# Designing a minibinder against a bacterial DUF4326 domain-containing protein

The target is a bacterial DUF4326 domain-containing protein.

Target sequence: MTPHRVQLSRKKGWRMPPNTISVARPGRWGNPFSVLPDVAPGTPVGRYVAMPTVEEAVAAYRRWLHDDPDGRQRAQEAQSILRGHHLACWCRLDGPCHAQVLLDLVNR

Starting binder: GNYEINKYEALAYFVDYVEGFPYDDEGEKLSKSEMKEELDKFVEWLFEELKKEGMSEEDLAEIKENFEEYKEFFLEMAIKHPNYFPIAQ

Modelled complex:
């Protein structure tokens, strides 16, 4: 079946499904564009750049993977490592998430 | 200073960590007490991840010492911004 998003859970008894890799922060697959309450959009904060909405953070991540030299390197690594795996993050499945960007990138 | 940068960097990790967290099997939001417990679990998880990323023991000890104030900051942000945080009103 086609690789898909998985939502991470702290519920007792929940287990990571087989063939699933976490792409949540602060790991290497995390989105460097983040919504930060009370931080002006565009502001660098540590390893992250503040964004006004989740939708914009995901869009920025998509552009970064395509246009930025560091992003292109990360995309190349993702195609080598993440292809064929379900990708897990804390994000709700009915909302936007950088995990879908990675799925679309690596499973074409 | 560096602590202020670290506080907001830690907030970024916390925002992501709680976004997928808030809904138990019954769909209930967390009380403040339950959120404080999750903050303790979050802090433990974060420090293990930061060790993996190469943060020195000296830096980790300093951040740990300050984290009780960071937890209060995170709770204040959660109350102010309920769209990002799953805390009961």
């Amino acid at each position: 079946m086609t690789p898909h998003r998985v939502q991470l859970s702290r519920k007792k008894g929940w287990r990571m499904p087989p063939n699933t890799i976490s792409v949540a922060r602060p790991g290497r697959w995390g989105n460097p564009f983040s919504v930060l309450p009370d931080v002006a959009p565009g502001t660098p904060v540590g390893r992250y750049v503040a964004m006004p909405t989740v939708e914009e953070a995901v869009a920025a991540y998509r552009r970064w993977l395509h246009d930025d030299p560091d992003g292109r390197q990360r995309a190349q690594e993702a195609q080598s490592i993440l292809r064929g795996h379900h990708l897990a993050c804390w994000c709700r499945l009915d909302g936007p998430c950088h995990a879908q960007v990675l799925l679309d990138l690596v499973n074409r | 200073g560096n602590y202020e940068i670290n506080k907001y960097e830690a907030l970024a990790y916390f925002v992501d960590y709680v976004e997928g967290f808030p809904y138990d099997d019954e769909g209930e939001k967390l009380s403040k007490s339950e959120m404080k417990e999750e903050l303790d679990k979050f802090v433990e998880w974060l420090f293990e991840e930061l060790k993996k990323e190469g943060m020195s023991e000296e830096d980790l000890a300093e951040i740990k010492e300050n984290f009780e104030e960071y937890k209060e900051f995170f709770l204040e942000m959660a109350i102010k911004h309920p769209n990002y945080f799953p805390i009961a009103q």

Every structure and effect described here is a computed prediction, and none rests on a binding measurement.

## The first two helices and the target's Pro26 and Tyr48

The first variant puts phenylalanine in place of the binder's Tyr13, a helix 1 residue that lies against the target's Arg25, Pro26 and Tyr48 and hydrogen-bonds to Arg47. The mutation is predicted to strengthen binding and becomes the baseline. The ring keeps all three packing partners, while the hydrogen bond disappears, as does the salt bridge from binder Glu9 to target Arg47. Binder Phe42 now meets the target's Trp90. The ring, it seems, matters more here than the hydroxyl.

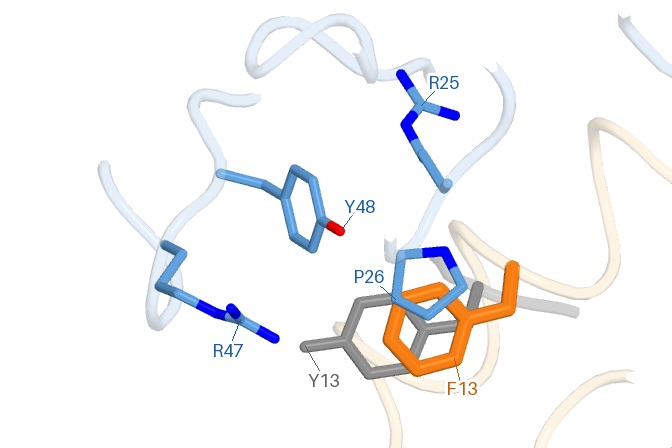
Phenylalanine in place of Tyr13, with the old side chain gray, the new one orange, and target Arg25, Pro26, Arg47 and Tyr48 blue. In every panel, a dashed line is a polar contact in that particular model; the discussion ignores those that don't recur across predictions.

On binder helix 2, lysine goes in place of Glu37, which has no steady contact with the target. Predicted binding is essentially unchanged, and the baseline stays. The lysine finds no partner either, which probably explains why the charge reversal is tolerated.

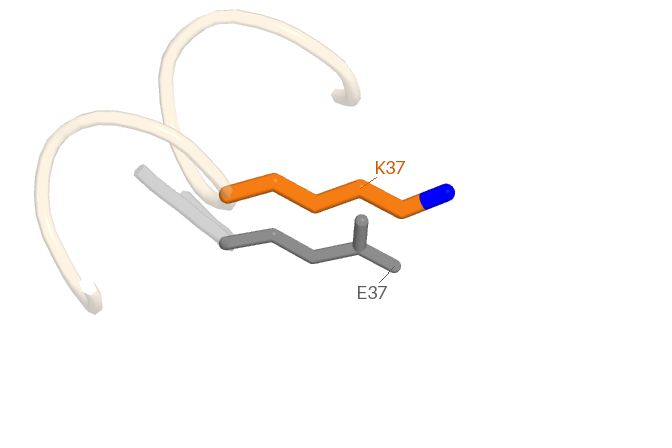
Lysine in place of Glu37, with no target residue near enough to draw.

Next comes aspartate in place of Ala12, a helix 1 residue that rests on the target's Arg25 and Tyr48 and makes a backbone hydrogen bond to Arg25. This is predicted to weaken binding, so alanine remains. The binder adopts a different pose, in which Asp12 touches Tyr48 and hydrogen-bonds to the backbone of Arg47. A carboxylate is costly to strip of water, and may be unwelcome in this close-packed spot.

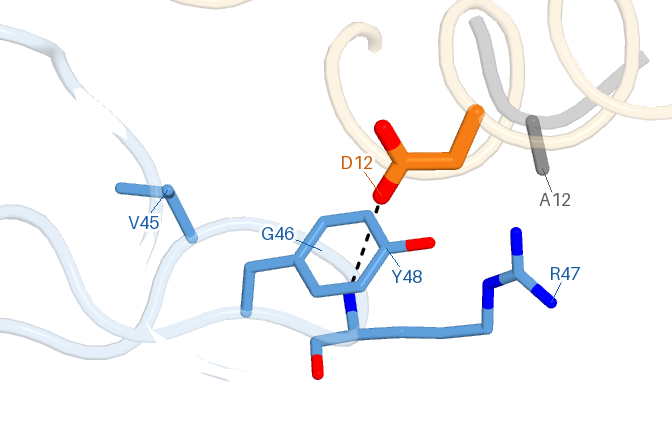
Aspartate in place of Ala12, with the binders superimposed beside target Val45, Gly46, Arg47 and Tyr48.

One turn earlier, the binder's Glu9 lies over the target's Gly46 and Tyr48 and hydrogen-bonds to the Arg47 backbone. Glutamine in place of Glu9 is predicted to weaken binding sharply and is not kept. The complex can no longer be modelled reliably. Glutamine has nearly the same shape and can also form hydrogen bonds, so the contacts do not account for so large a loss.

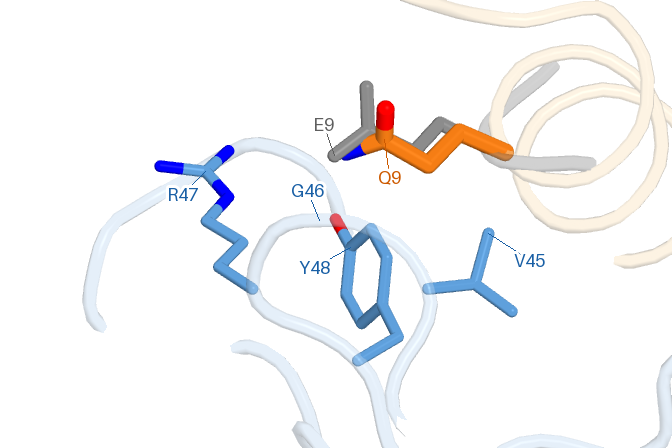
Glutamine in place of Glu9, near target Val45, Gly46, Arg47 and Tyr48.

Valine in place of Glu49 changes a helix 2 side chain that leans on the target's Pro26. Binding is predicted to weaken, and the baseline holds. No dependable pose emerges, but a short, branched side chain may reach the proline less well, and valine is also a poorer helix former.

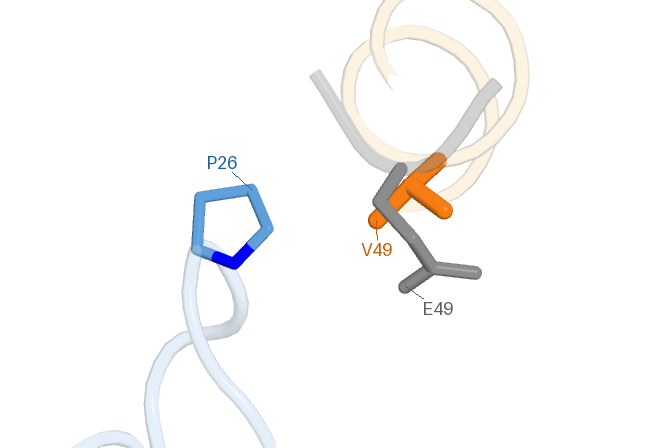
Valine in place of Glu49, beside target Pro26.

The same contact with Pro26 is then tested with arginine in place of Glu49. This variant is also predicted to weaken binding and is dropped. Arg49 only grazes the target's Ser22, Ala24, Arg25 and Pro26. Binder Glu53 loses its contact with target Gly27, although helix 1 gains a few contacts. Glutamate may suit this position by offering both an unbranched stem for the proline and a negative charge near the target's Arg25 and Arg28.

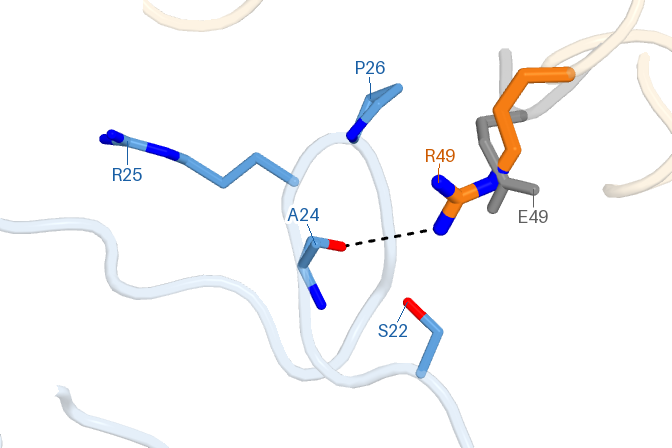
Arginine in place of Glu49, with target Ser22, Ala24, Arg25 and Pro26.

Three binder mutations now arrive together: phenylalanine in place of Tyr8, glutamine in place of Glu38 and arginine in place of Trp45. On the target, Tyr8 touches Val39 and Val45, Glu38 forms a salt bridge with Arg10, and Trp45 packs against Trp90. The combination is predicted to weaken binding greatly, and none of it carries forward. The pose is too uncertain to read. Losing an ion pair or an aromatic contact could each be costly, but the effects cannot be separated.

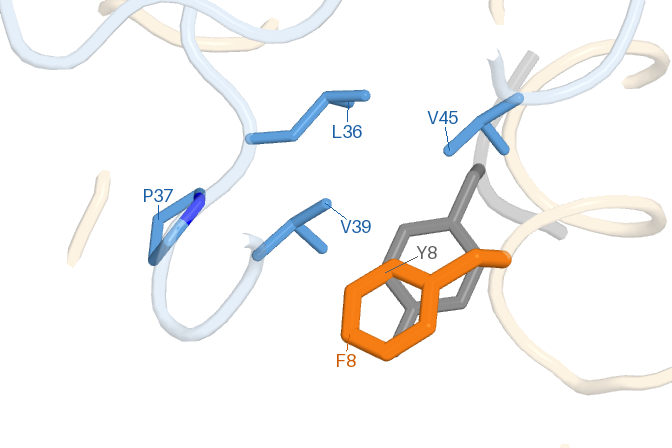
Phenylalanine in place of Tyr8, near target Leu36, Pro37, Val39 and Val45.

## Around the target's Val35, Arg10 and Arg47

Leucine goes in place of Val15, a helix 1 residue that just brushes the target's Val35. The variant is predicted to strengthen binding markedly and takes over as the baseline. Leu15 itself makes only light contact with Val35 and Pro37, and the larger changes lie further along the chain. Binder Glu19 settles against target Trp90, while binder Gly20 and Pro22 engage Arg10, through a backbone hydrogen bond and packing respectively. A few contacts go, including Gly20's bond to target Gln7. Leucine favors a helix more than valine does, so it may help by reseating the end of helix 1.

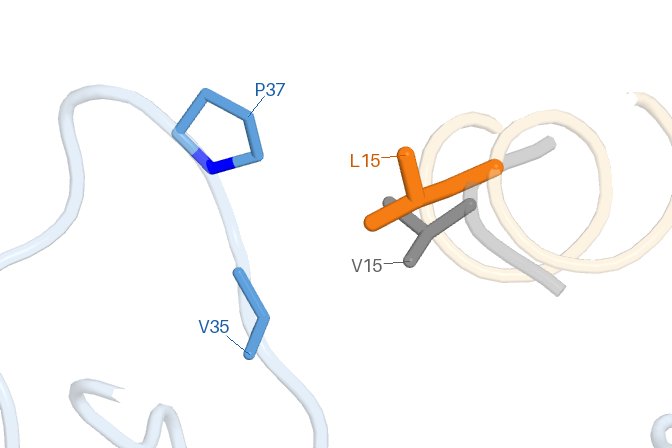
Leucine in place of Val15, with target Val35 and Pro37.

In the binder loop that follows, serine goes in place of Asp24, which has no lasting target contact. The mutation is predicted to weaken binding, and aspartate is retained. Ser24 is no more engaged, but contacts shift elsewhere, with binder Tyr17 losing a hydrogen bond to target Arg10 and binder Asp16 leaving Trp90. The effect looks indirect, perhaps through loop shape or the loss of negative charge near a basic surface.

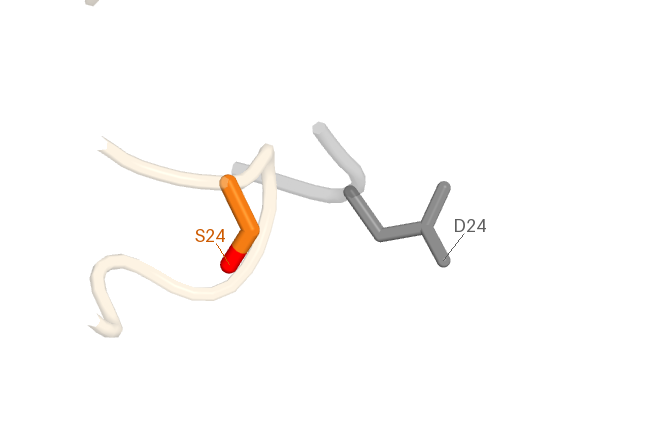
Serine in place of Asp24, with the binders superimposed and no target residue in range.

Near the binder's N terminus, Tyr3 both packs against and hydrogen-bonds to the target's Arg47. With phenylalanine in place of Tyr3, binding is predicted to weaken substantially, so the tyrosine stays. Phe3 scarcely reaches Arg47, and binder Tyr17, Glu19 and Gly20 lose contacts around the target's Arg10 and Trp90, despite some gains elsewhere. Unlike the hydroxyl at position 13, this one appears to help hold helix 1 in position.

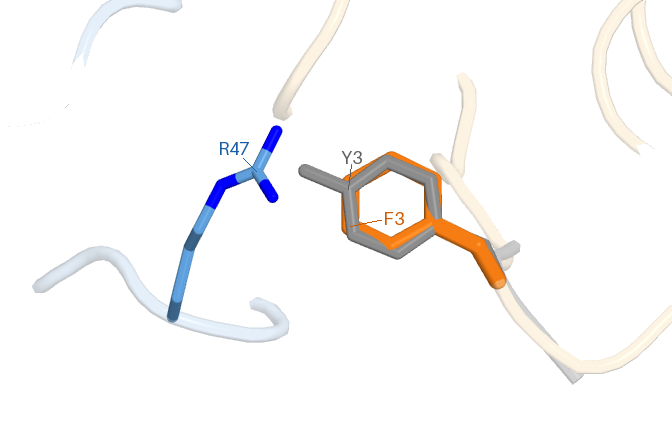
Phenylalanine in place of Tyr3, beside target Arg47.

The next variant has tryptophan in place of Glu9, glutamine in place of Glu38 and phenylalanine in place of Leu46. In the baseline, Glu9 covers the target's Val45, Gly46 and Tyr48 and holds Arg47 by a salt bridge and a hydrogen bond to its backbone. Glu38 pairs with target Arg10, and Leu46 touches Pro26. Together the mutations are predicted to weaken binding severely and are discarded. There is no trustworthy pose to inspect. Two salt bridges are removed and two bulky rings added, and any of these could contribute.

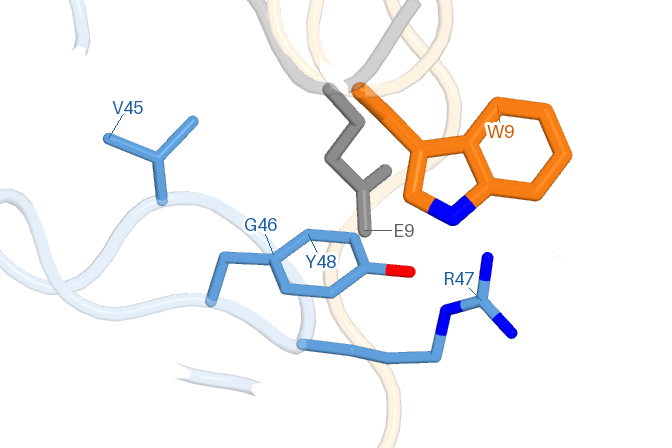
Tryptophan in place of Glu9, overlaid on the baseline pose with target Val45, Gly46, Arg47 and Tyr48.

Lysine in place of Glu38 alters the binder's salt bridge partner for target Arg10 on its own. A large weakening of binding is predicted, and the baseline stands. Again the pose is unresolved, but the likely cause is that an attractive pair has become two positive charges. The same reversal is harmless at neighboring Glu37, which has no partner.

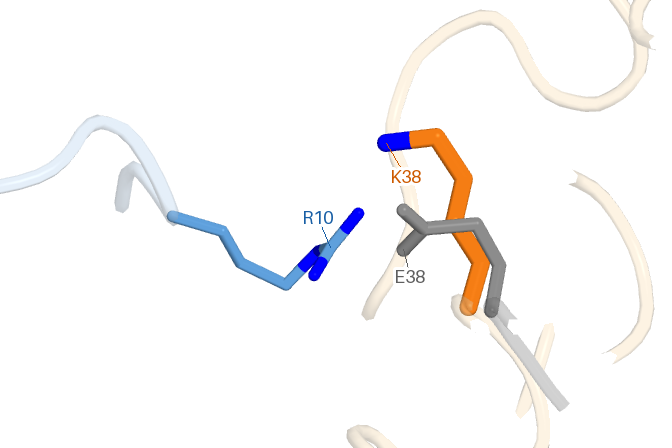
Lysine in place of Glu38, overlaid on the baseline pose with target Arg10.

Back in the binder loop, serine goes in place of Tyr23, which does not steadily touch the target. This is predicted to strengthen binding, and Ser23 joins the baseline. It makes only a glancing contact with the target's Lys11, too little to explain the gain. A small polar residue may simply suit the loop better than an unused aromatic ring.

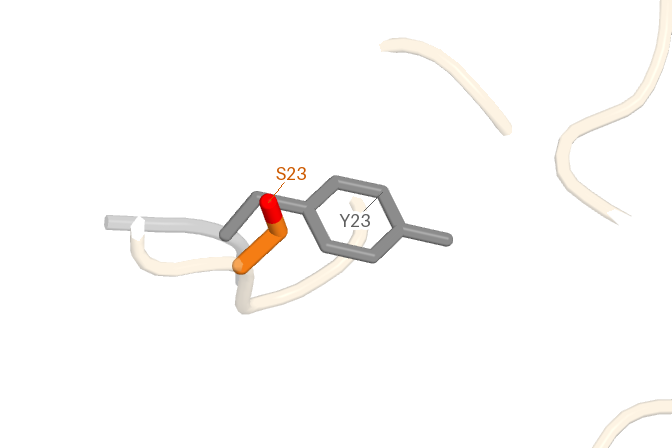
Serine in place of Tyr23, with no target residue close enough to show.

## The face of helix 1 and the outlying positions

Methionine in place of Glu9, isoleucine in place of Ala12 and isoleucine in place of Lys41 come as one variant. Glu9 has its packing and polar contacts along the target's Val45 to Tyr48. Ala12 now only skims the target's Arg25, Ser34 and Leu36, and Lys41, on helix 2, hardly meets Arg10. The set is predicted to strengthen binding, and all three enter the baseline.

Met9 keeps the packing but gives up the bonds to Arg47. Ile12 fills the space between Arg25, Ser34, Leu36 and Tyr48, and Ile41 rests against Arg10. Binder Tyr8 and Leu11 also reach target Leu36, while binder Tyr84 leaves Val35. Fuller nonpolar packing is a plausible reason, though no single mutation can be credited.

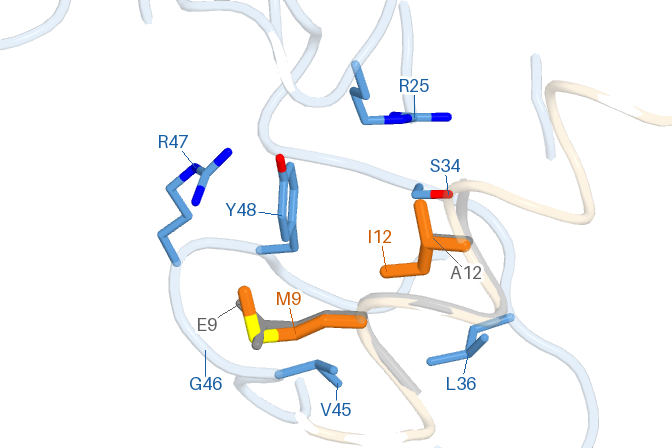
Methionine in place of Glu9 and isoleucine in place of Ala12, with target Arg25, Ser34, Leu36, Val45, Gly46, Arg47 and Tyr48.

Asparagine in place of Tyr8 removes a helix 1 ring that lies on the target's Leu36 and Val39. The predicted effect on binding is negligible, so the baseline keeps tyrosine. Asn8 still touches Leu36 but not Val39, suggesting that the latter contact contributes little.

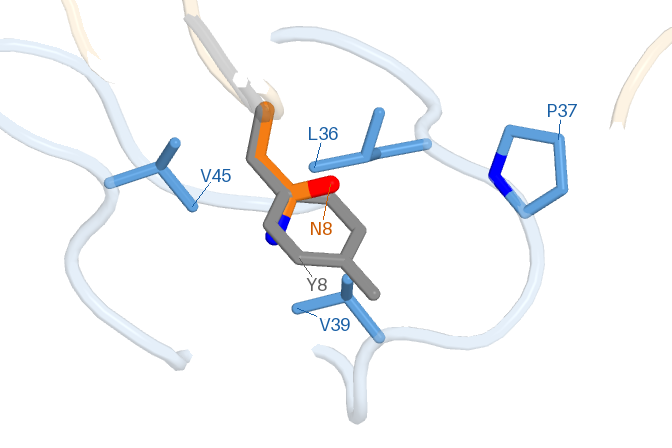
Asparagine in place of Tyr8, near target Leu36, Pro37, Val39 and Val45.

Further along helix 1, Asp16 forms a salt bridge with the target's Arg25 and touches Trp90. Serine in place of Asp16 is predicted to weaken binding and is left behind. Ser16 still hydrogen-bonds to Arg25, but binder Tyr17 loses its bond to target Arg10, and binder Glu19 releases Gln7 and Trp90. A neutral hydrogen bond is apparently a poor substitute for the ion pair.

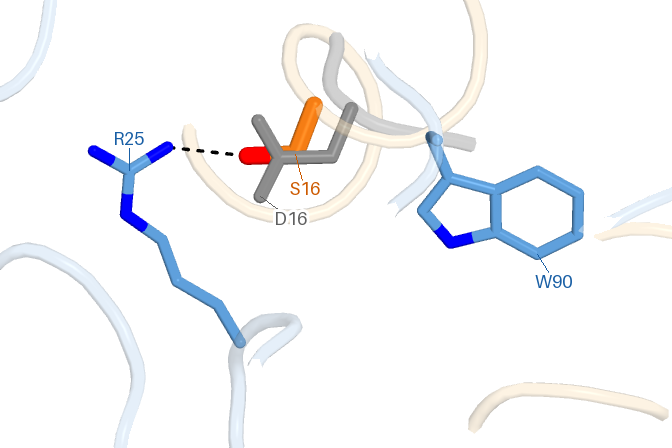
Serine in place of Asp16, with target Arg25 and Trp90.

Another variant combines leucine in place of Met9, threonine in place of Asp16 and tyrosine in place of Lys80. Met9 packs on the target's Val45, Gly46 and Tyr48, Asp16 engages Arg25 and Trp90, and Lys80, on helix 3, forms a salt bridge with Asp38. Binding is predicted to weaken considerably, leaving the baseline as it is. The model gives no credible pose. Removing two ion pairs is a reasonable suspect, in keeping with the serine result at position 16, but the blame cannot be divided.

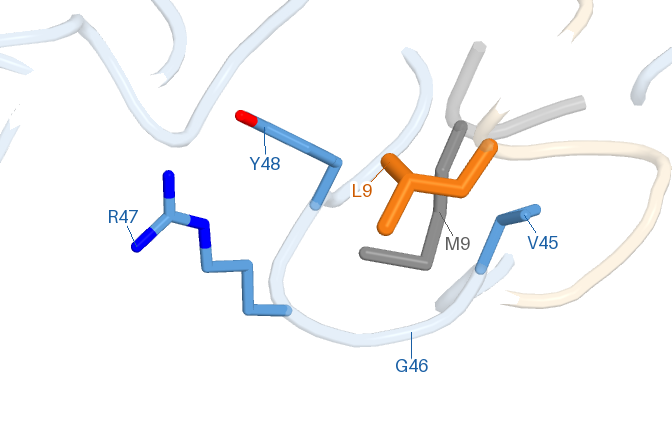
Leucine in place of Met9, near target Val45, Gly46, Arg47 and Tyr48.

In the binder's C-terminal loop, glutamate goes in place of Asn83, which makes no persistent target contact. Binding is predicted to stay about the same, and the mutation is not adopted. Glu83 is equally unengaged, so its charge presumably has little to act on.

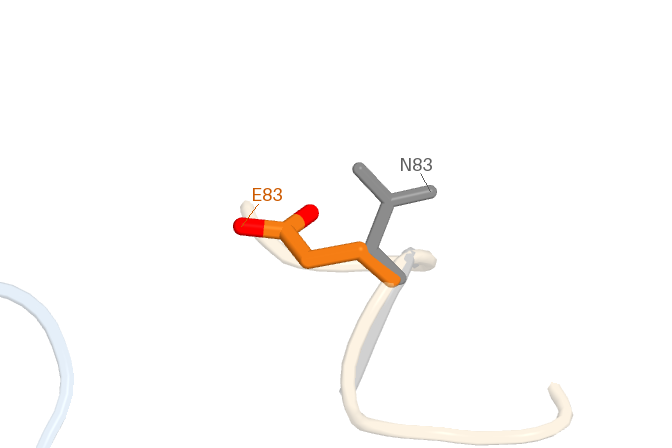
Glutamate in place of Asn83, with no target residue near enough to draw.

Asparagine in place of Tyr8 returns, now with glutamate in place of Met9 and arginine in place of Lys64. Tyr8 touches the target's Leu36 and Val39, Met9 covers Val45, Gly46 and Tyr48, and Lys64, on helix 3, has no regular partner. The variant is predicted to leave binding roughly unchanged, and the baseline is retained. Asn8 keeps only Leu36, Glu9 preserves the packing and regains the hydrogen bond to the Arg47 backbone, and Arg64 stays unengaged. Binder Asp25 gains a salt bridge with target Lys11. Methionine therefore seems dispensable at position 9, at least in this company.

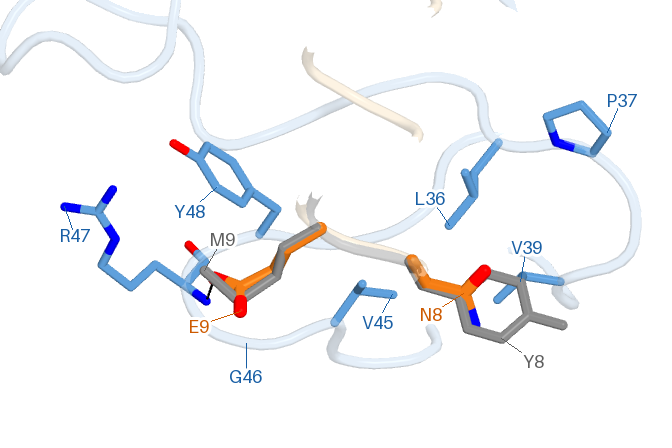
Glutamate in place of Met9 and asparagine in place of Tyr8, with target Leu36, Pro37, Val39, Val45, Gly46, Arg47 and Tyr48.

## The whole interface

The best design carries Met9, Ile12, Phe13, Leu15, Ser23 and Ile41. It is predicted to bind far more strongly than the starting binder, and its interface is modelled with confidence.

Final binder: GNYEINKYMALIFFLDYVEGFPSDDEGEKLSKSEMKEELDIFVEWLFEELKKEGMSEEDLAEIKENFEEYKEFFLEMAIKHPNYFPIAQ

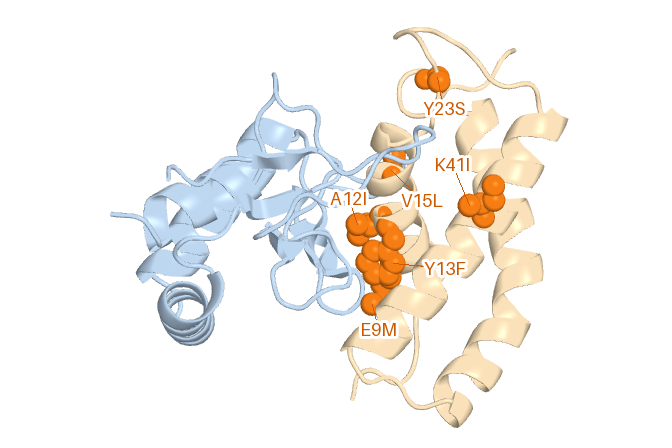
The final complex, with the target pale blue, the binder pale orange and the side chains that differ from the start as orange spheres.

The predictions favor a nonpolar face on binder helix 1. Phe13 lies against the target's Arg25, Pro26 and Tyr48, and Leu15, the largest single gain, sits by Val35 and Leu36. Ile12 packs between these patches and Ile41 meets Arg10 from helix 2, though both are supported only as part of a group. Position 9 accepts methionine or glutamate over the target's Gly46 and Tyr48, while glutamine fares badly.

Around that face, the predictions favor acidic partners for the target's arginines: Asp16 for Arg25 and Glu38 for Arg10. They also favor keeping Glu49 beside Pro26, Asp24 in the loop with a small Ser23 next to it, and the hydroxyl of Tyr3, even though Tyr3 is not among the final modelled contacts. Binder Tyr17, Trp45 and Leu46 around the target's Trp90 and Pro26, and Met77, Lys80 and His81 around its Pro37 and Asp38, complete the main interface but are never tested singly.

Binder positions 8, 37 and 83 tolerate the changes tried. The predictions argue against aspartate at position 12, positive charge at 38 or 49, valine at 49, and giving up the carboxylate at 16 or 24.